The target is a DUF5130 domain-containing protein from Actinoplanes.

Target sequence: MTVGEVTPLEQPAEGPFSTRQLLRLDEALRIADQVTGLNFSIYLGELGEPLRAAAEELHHQTRDPQHAVLIAVSPNQRKLEIITGAEARKRISDRDAKLAGMSMAASFAGGDLAGGLLIGIDQLATHAGAA

Starting nanobody, numbered sequentially along the chain: QVQLQESGGGLVQAGGSLRLSCKASGITVSGARVTWYRQAPGKERELVALIRSDGSTKTVDSVKGRFTISRDNVQNTVYLEMNNLKPEDTAVYYCNAMSNKIRIFYWGQGTQVTVSS

Folding the sequences together gives this model.
Amino acid sequence: MTVGEVTPLEQPAEGPFSTRQLLRLDEALRIADQVTGLNFSIYLGELGEPLRAAAEELHHQTRDPQHAVLIAVSPNQRKLEIITGAEARKRISDRDAKLAGMSMAASFAGGDLAGGLLIGIDQLATHAGAA
Amino acid sequence: QVQLQESGGGLVQAGGSLRLSCKASGITVSGARVTWYRQAPGKERELVALIRSDGSTKTVDSVKGRFTISRDNVQNTVYLEMNNLKPEDTAVYYCNAMSNKIRIFYWGQGTQVTVSS
């Protein structure tokens, strides 16, 4: 199901993260950008099928997609996609992305979504190195 | 927590005007993509207009020239100016926001717009 096809929630939807978790995630993404010179972001929500193609479309919509790194997580579908733009991929190999994805998936399986994302952001930024 | 509150709906005669507001808290509209959707009874929700963090906008052809989306960063509010309203514009209008860095879709509760002939 895509955005715009669903009757909106009758009650305010609480996101999956507390205010403290959102602040920590926002700070981690900001630091990753500053250190690497790339454009890190996360997506959390349902993905259309095929999942990889949906994540690639979300990534393409990011500012400066060539330098963008998207971590797309769909908890209900139990899927994780890491999409790197062409310039970002020169610094974060597909193998590096796969290893970070495995680390995040382990934390997600343990019920720690925010912790998993923090680990993944740090690992991807570490692989990319300083700008 | 992120909250979006729509306001400005109501009953208006055909040819009239309304301005909808989407006031955000917990998310900064200047760092987000904010979209207005509408849903008429028995129909699918449809995109009407959006504004991106860089200020660029998109408006669907059916309302182009009549509806204008804008943003006030000081008030952290996005507006939909609706002019020359028609009965087919009758719907519940919803605000949707997604921040550039933490891309989670947040929805408001909606505001009813009714255009009488």

All structures and binding effects described here were computed, and only experiments could confirm them.

The first candidate was Arg33Pro/Ile102Val/Ile104Leu. In the nanobody's CDR1, Arg33 hydrogen-bonded to target Gln61. In CDR3, Ile102 lay against target Leu22, Leu25, Asp26 and Ile42, and Ile104 against Pro16, Phe17 and Leu44. The candidate scored far below the starting design, which remained the incumbent. No reliable pose emerged, so the loss could not be traced to any one mutation.

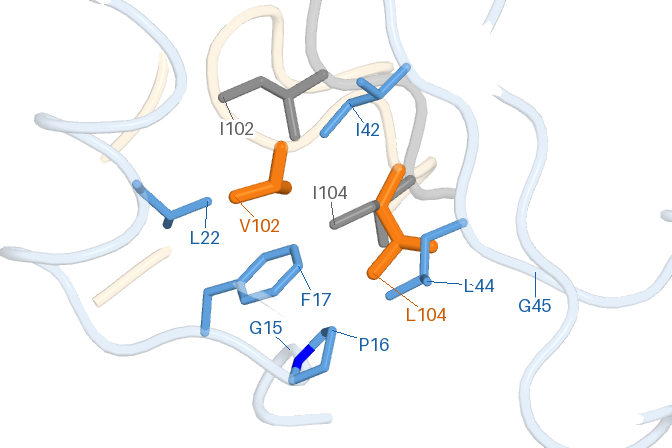
Ile102Val/Ile104Leu is overlaid on the earlier pose near target Phe17, Leu22 and Ile42, with old side chains gray, new ones orange and target residues blue. In every panel, a dashed line is a polar contact in that particular model; some don't hold up in repeat predictions, and the text doesn't count them.

Arg103Glu/Phe105Ser/Tyr106Phe came next, all in CDR3. Arg103 paired its backbone with target Ile42 and Leu44, rested against Ile42, Tyr43 and Leu58, and hydrogen-bonded to Thr62 and the Leu58 backbone. Phe105 touched target Val3 and Tyr43, while Tyr106 grazed Leu22. Predicted affinity fell sharply, and the complex could not be modelled with confidence. Glutamate may have suited the greasy surroundings of position 103 poorly, though it was not tested alone.

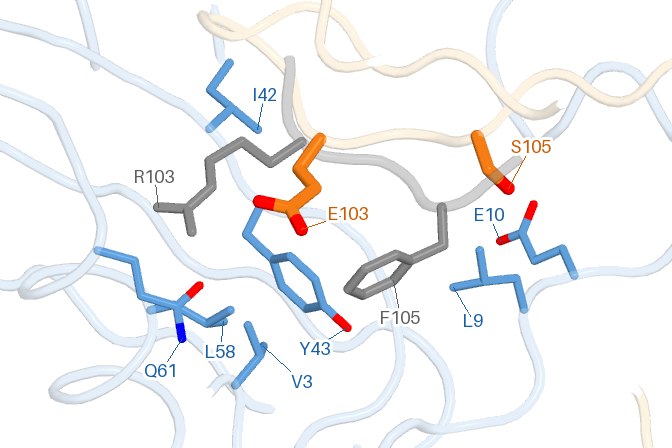
Arg103Glu/Phe105Ser is shown with target Val3, Tyr43 and Leu58.

Arg103Lys kept the positive charge beside target Tyr43, Leu58 and Thr62. Predicted binding was weaker, and the pose was uncertain. Charge alone evidently did not replace arginine, perhaps because lysine lacks its reach and flat hydrogen-bonding group.

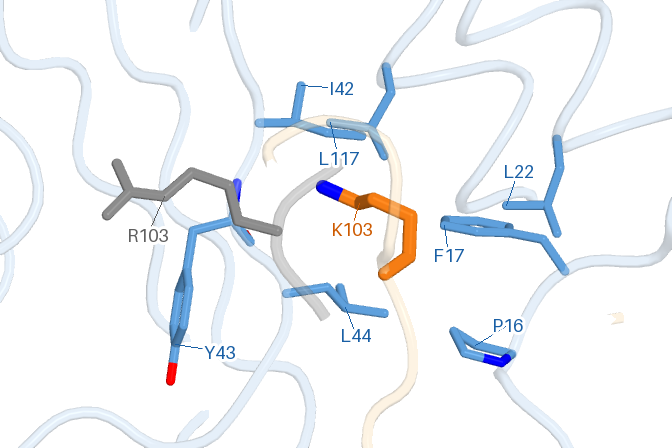
Arg103Lys is overlaid on the earlier pose with target Ile42, Tyr43 and Leu44.

Ile104Thr/Tyr106Val altered the residue covering target Pro16, Phe17 and Leu44, along with the one brushing Leu22. The pair was predicted to be harmful and gave no dependable pose. Threonine would put a hydroxyl against a nonpolar patch, a plausible cost, but the loss of the tyrosine ring could also have mattered.

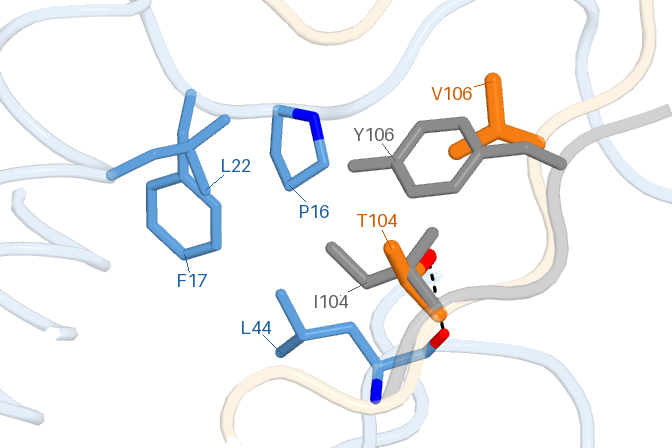
Ile104Thr/Tyr106Val is shown with target Pro16, Phe17, Leu22 and Leu44.

Phe105Tyr added a hydroxyl to the ring lying against target Val3 and Tyr43. It scored below the incumbent. With its placement unresolved, one could only infer that the site did not welcome a longer aromatic side chain.

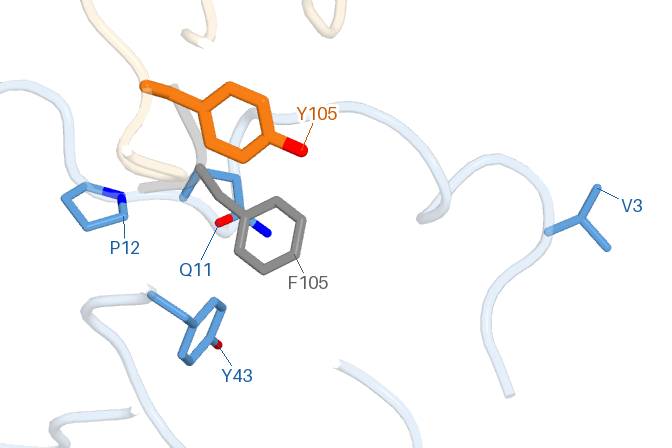
Phe105Tyr is shown with target Val3, Gln11 and Tyr43.

Phe105Asn exchanged the same ring, beside target Val3 and Tyr43, for a small amide. Predicted affinity rose greatly, and this candidate became the incumbent. The pose shifted, leaving Asn105 in only light contact with target Gln11 and Tyr43. Such sparse contacts did not explain the gain, although removing the ring may have let the loop seat better.

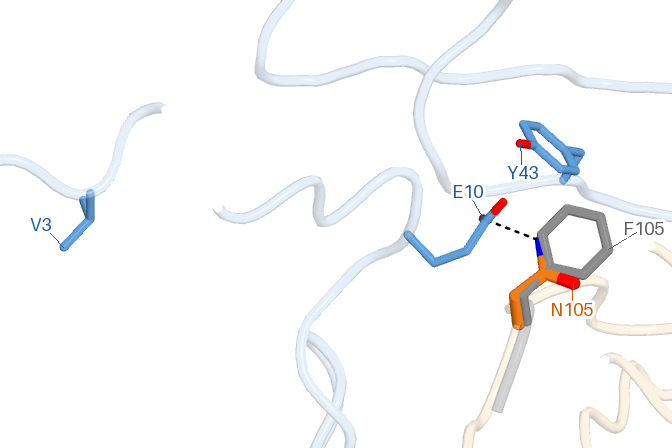
Phe105Asn is shown with target Val3, Glu10 and Tyr43.

Ile102Val/Arg103Pro changed the isoleucine facing target Leu22, Leu25, Asp26 and Ile42, and the arginine whose backbone paired with Ile42 and Leu44. Predicted binding weakened. In a shifted pose, Val102 lost target Leu25, and Pro103 touched only Leu22. Binder Lys101 lost its backbone bond to target Ile42, and binder Ile104 left Phe17 and Leu44. New contacts from binder Gly26 and Ile27 to target Arg30, and from binder Ser99 to target Asp26, did not compensate. Proline has no backbone NH, so it probably disrupted the strand pairing.

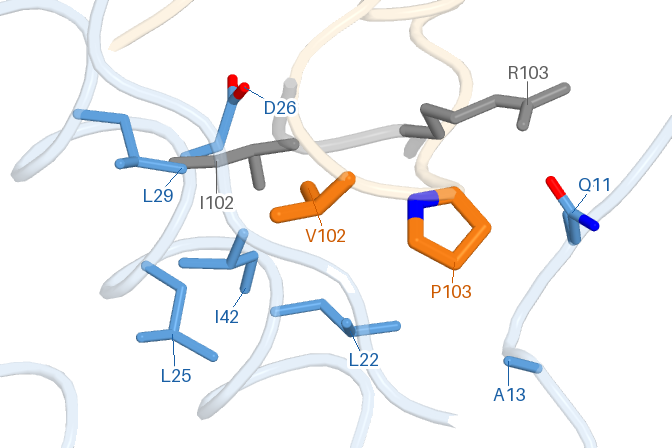
Ile102Val/Arg103Pro is shown with target Leu22, Leu25 and Ile42, the old binder overlaid on the new pose.

Ser99Gly/Arg103Met combined a CDR3 serine that had no lasting target contact with the arginine reaching across target Tyr43 and Leu58 to Thr62. This candidate scored above the incumbent and replaced it. Met103 kept the backbone pairing and the packing against target Ile42, Tyr43 and Leu58, but gave up the hydrogen bonds to Leu58 and Thr62. A flexible, uncharged chain probably suited this surface, though Gly99 may have contributed by relaxing the loop.

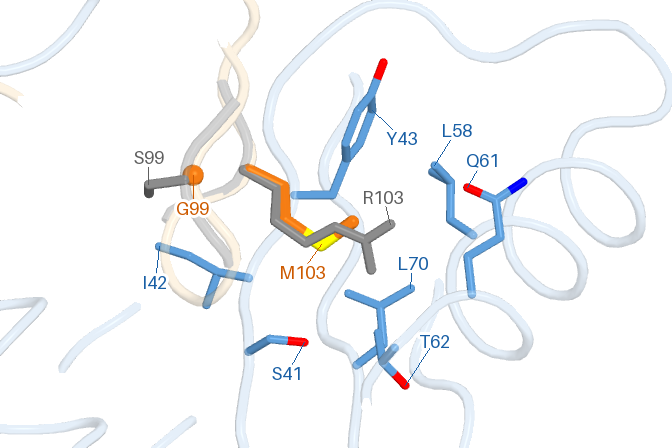
Ser99Gly/Arg103Met is shown with target Ile42, Tyr43, Leu58 and Thr62.

In Lys101Arg/Ile102Ala/Ile104Lys, the original CDR3 lysine lay along target Leu29, formed a salt bridge with Asp33, hydrogen-bonded to Asn39 and the Phe40 backbone, and paired its backbone with Ile42. The isoleucines covered the patches around target Leu22 and Phe17. Predicted affinity dropped steeply, with no trustworthy pose. Shrinking one hydrophobic anchor and charging the other could have accounted for this, whatever arginine did.

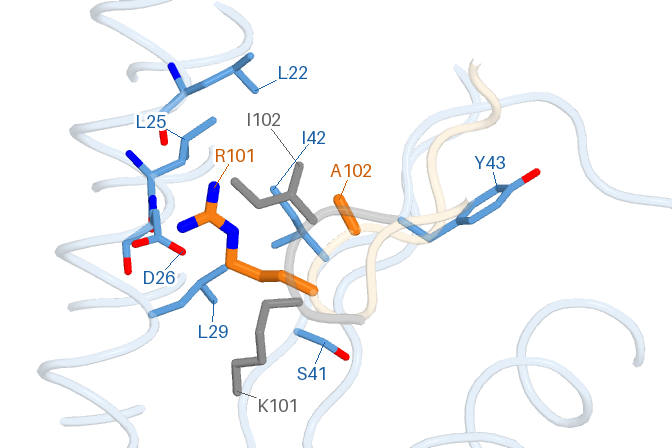
Lys101Arg/Ile102Ala is overlaid on the earlier pose with target Leu22, Leu29 and Ile42.

Lys101Trp placed a bulky ring where the lysine met target Asp33, Asn39 and Phe40. It was predicted to be very harmful. The pose moved, and Trp101 kept the backbone bond to target Ile42 but leaned against Arg63, losing the salt bridge and side-chain hydrogen bonds. This single mutation suggested that the site needed a slender chain with a charged tip.

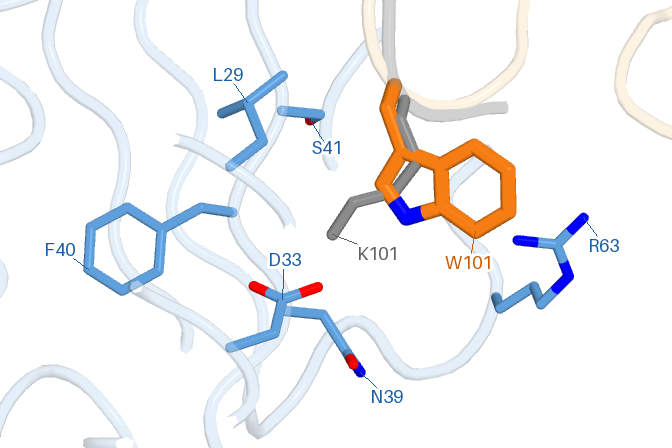
Lys101Trp is shown with target Asp33, Asn39, Phe40 and Arg63.

Lys101Ile/Ile104Phe/Tyr106Met changed the partner of target Asp33, the residue over Phe17 and the light contact with Leu22. It scored far below the incumbent and yielded no credible pose. Isoleucine could not supply lysine's polar bonds, a likely part of the penalty.

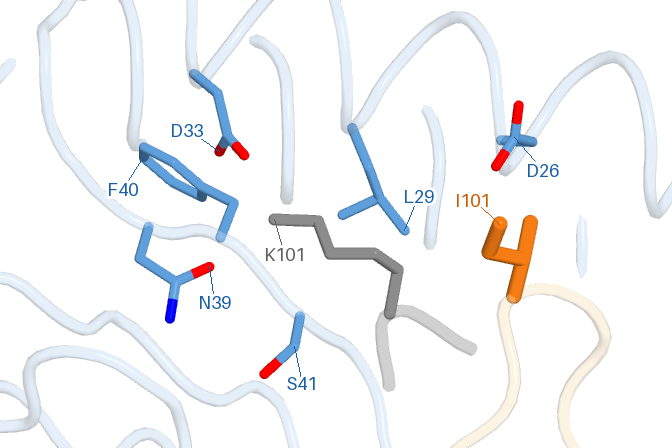
Lys101Ile is overlaid on the earlier pose with target Leu29, Asp33 and Asn39.

Arg33Ser/Met103Trp replaced an arginine that now only skimmed target Gln61 and the methionine against Ile42, Tyr43 and Leu58. Predicted binding was much weaker, and the binding mode was unclear. A rigid indole may not have fitted where methionine could bend, but its effect was not separated from that of Ser33.

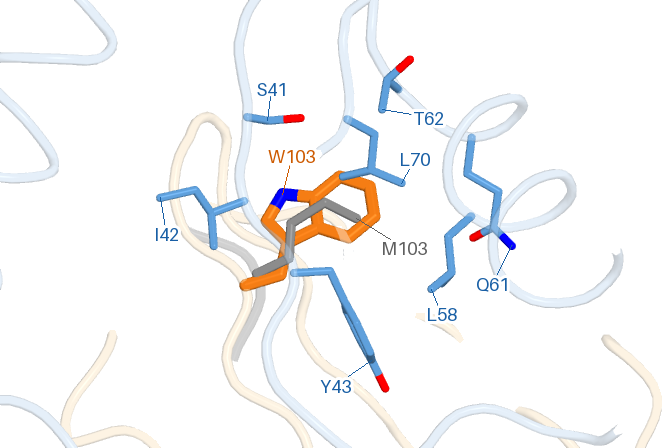
Met103Trp is shown with target Ile42, Tyr43 and Leu58.

Lys101Leu/Ile104Val/Tyr106Asp again altered the residues contacting target Asp33, Phe17 and Leu22, respectively. Predicted affinity fell a long way, and no convincing complex formed in the model. Leucine matched lysine's greasy stem but lacked its amine, which probably added to any cost of the other mutations.

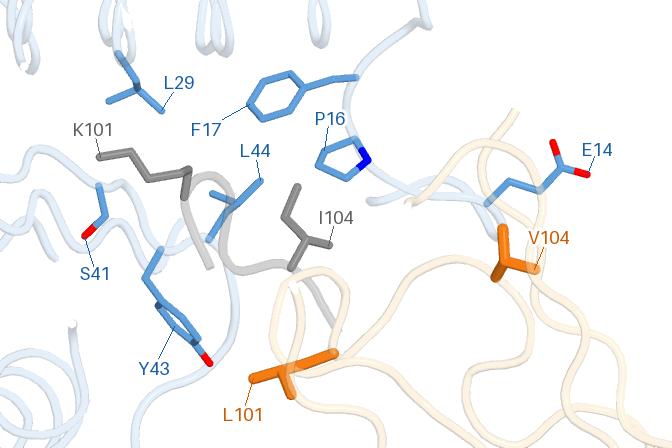
Lys101Leu/Ile104Val is overlaid on the earlier pose with target Phe17, Leu29 and Leu44.

Ile102Leu/Ile104Asn changed the isoleucine against target Leu22, Leu25, Asp26 and Ile42 and the one against Pro16, Phe17 and Leu44. The combination was predicted to be strongly harmful. As the pose shifted, Leu102 traded target Leu25 and Asp26 for Leu29, and Asn104 retained only Leu44. Binder Asn100 and Met103 gained contacts with target Ser41, but Met103 lost its backbone bond to Leu44. Poorer hydrophobic coverage seemed to have loosened the strand pairing.

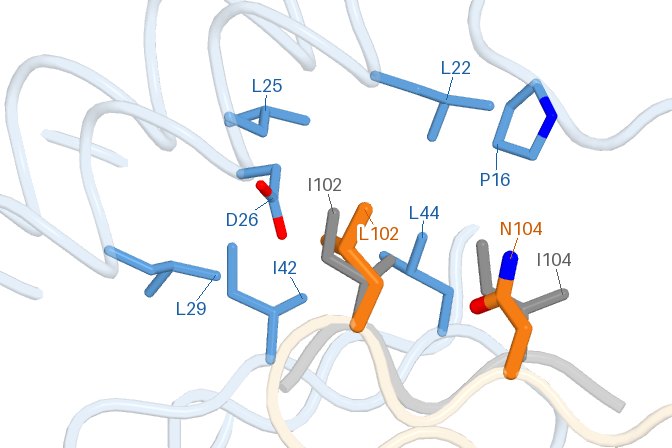
Ile102Leu/Ile104Asn is shown with target Pro16, Leu22, Leu29 and Leu44.

Thr28Ser/Met98Phe/Asn100Asp involved a CDR1 threonine without a stable contact and, in CDR3, a methionine against target Tyr43 and an asparagine grazing Ser41. Predicted binding was stronger, making this the new incumbent. Phe98 still touched target Tyr43, Asp100 still grazed Ser41, and Ser28 stayed free. The pose adjusted so that binder Ile102 also reached target Leu29. Aromatic packing on Tyr43 may have helped, but no mutation could be credited individually.

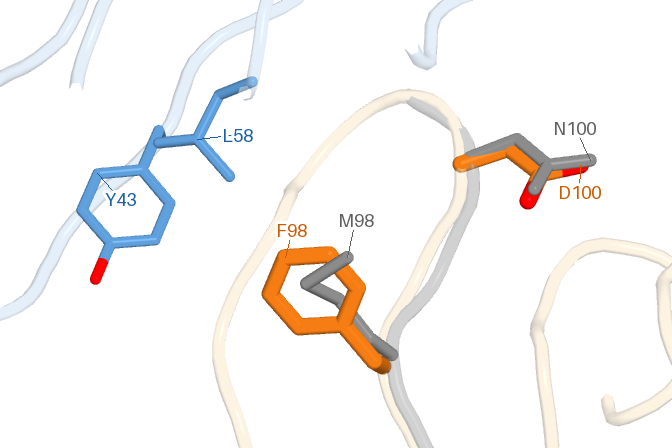
Met98Phe/Asn100Asp is shown with target Tyr43 and Leu58.

Phe98His/Met103His/Asn105Gly altered the ring on target Tyr43, the methionine spanning Ile42, Tyr43, Leu58 and Thr62, and the asparagine now brushing Thr7. It scored well below the incumbent, by a large margin. In the shifted pose, His98 lost its contact, and His103 kept the backbone pairing but packed only against target Tyr43. Gly105 gained a backbone bond to target Leu44, while binder Lys101 and Tyr106 reached target Arg30 and Pro16, respectively. The lost nonpolar packing probably outweighed these additions.

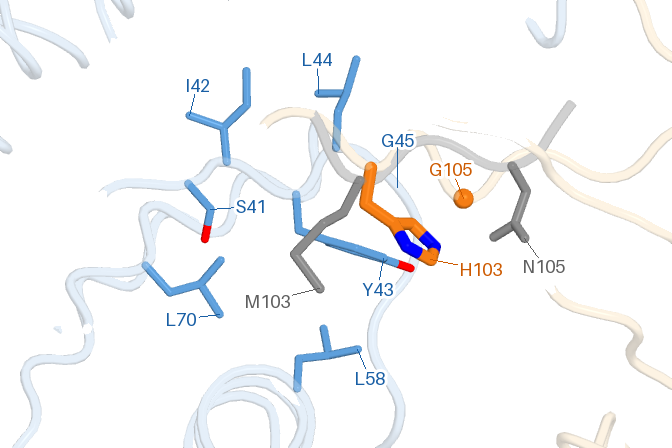
Met103His/Asn105Gly is shown with target Tyr43, Leu44 and Leu58.

The best design overall carried Thr28Ser/Met98Phe/Ser99Gly/Asn100Asp/Arg103Met/Phe105Asn. It scored far above the starting nanobody and had a confidently modelled interface.

Final sequence: QVQLQESGGGLVQAGGSLRLSCKASGISVSGARVTWYRQAPGKERELVALIRSDGSTKTVDSVKGRFTISRDNVQNTVYLEMNNLKPEDTAVYYCNAFGDKIMINYWGQGTQVTVSS

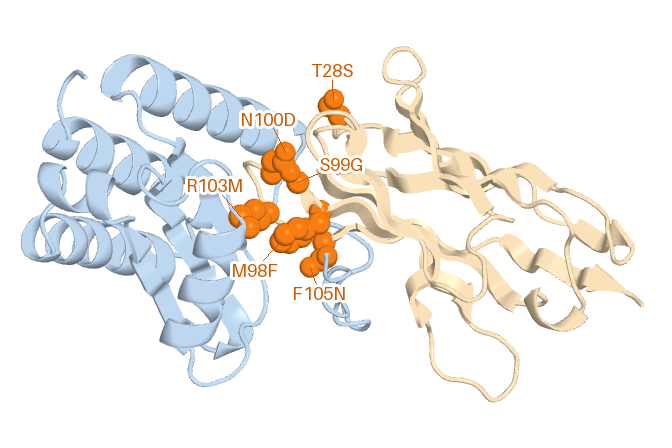
The final complex is shown with the target pale blue, the binder pale orange and the mutated side chains as orange spheres.

The predictions favored a CDR3 whose residues 101 and 103 paired backbones with the target strand at Ile42 and Leu44. Along this stretch, they favored lysine at 101 for target Asp33, Asn39 and Phe40, and methionine at 103 for Tyr43 and Leu58. Isoleucine persisted at 102, against the helix bearing target Leu22, Leu25 and Leu29, and at 104, against Pro16, Phe17 and Leu44, although neither was mutated alone. At the margins, binder Phe98 touched target Tyr43, and framework Gln1 and Trp107 contacted target Thr19 and Gln11, respectively. Position 105 did best with a small amide. The predictions argued against aromatic rings at 105 and against giving up the amine at 101. Less directly, they disfavored proline, glutamate or aromatic rings at 103, and polar side chains at 104.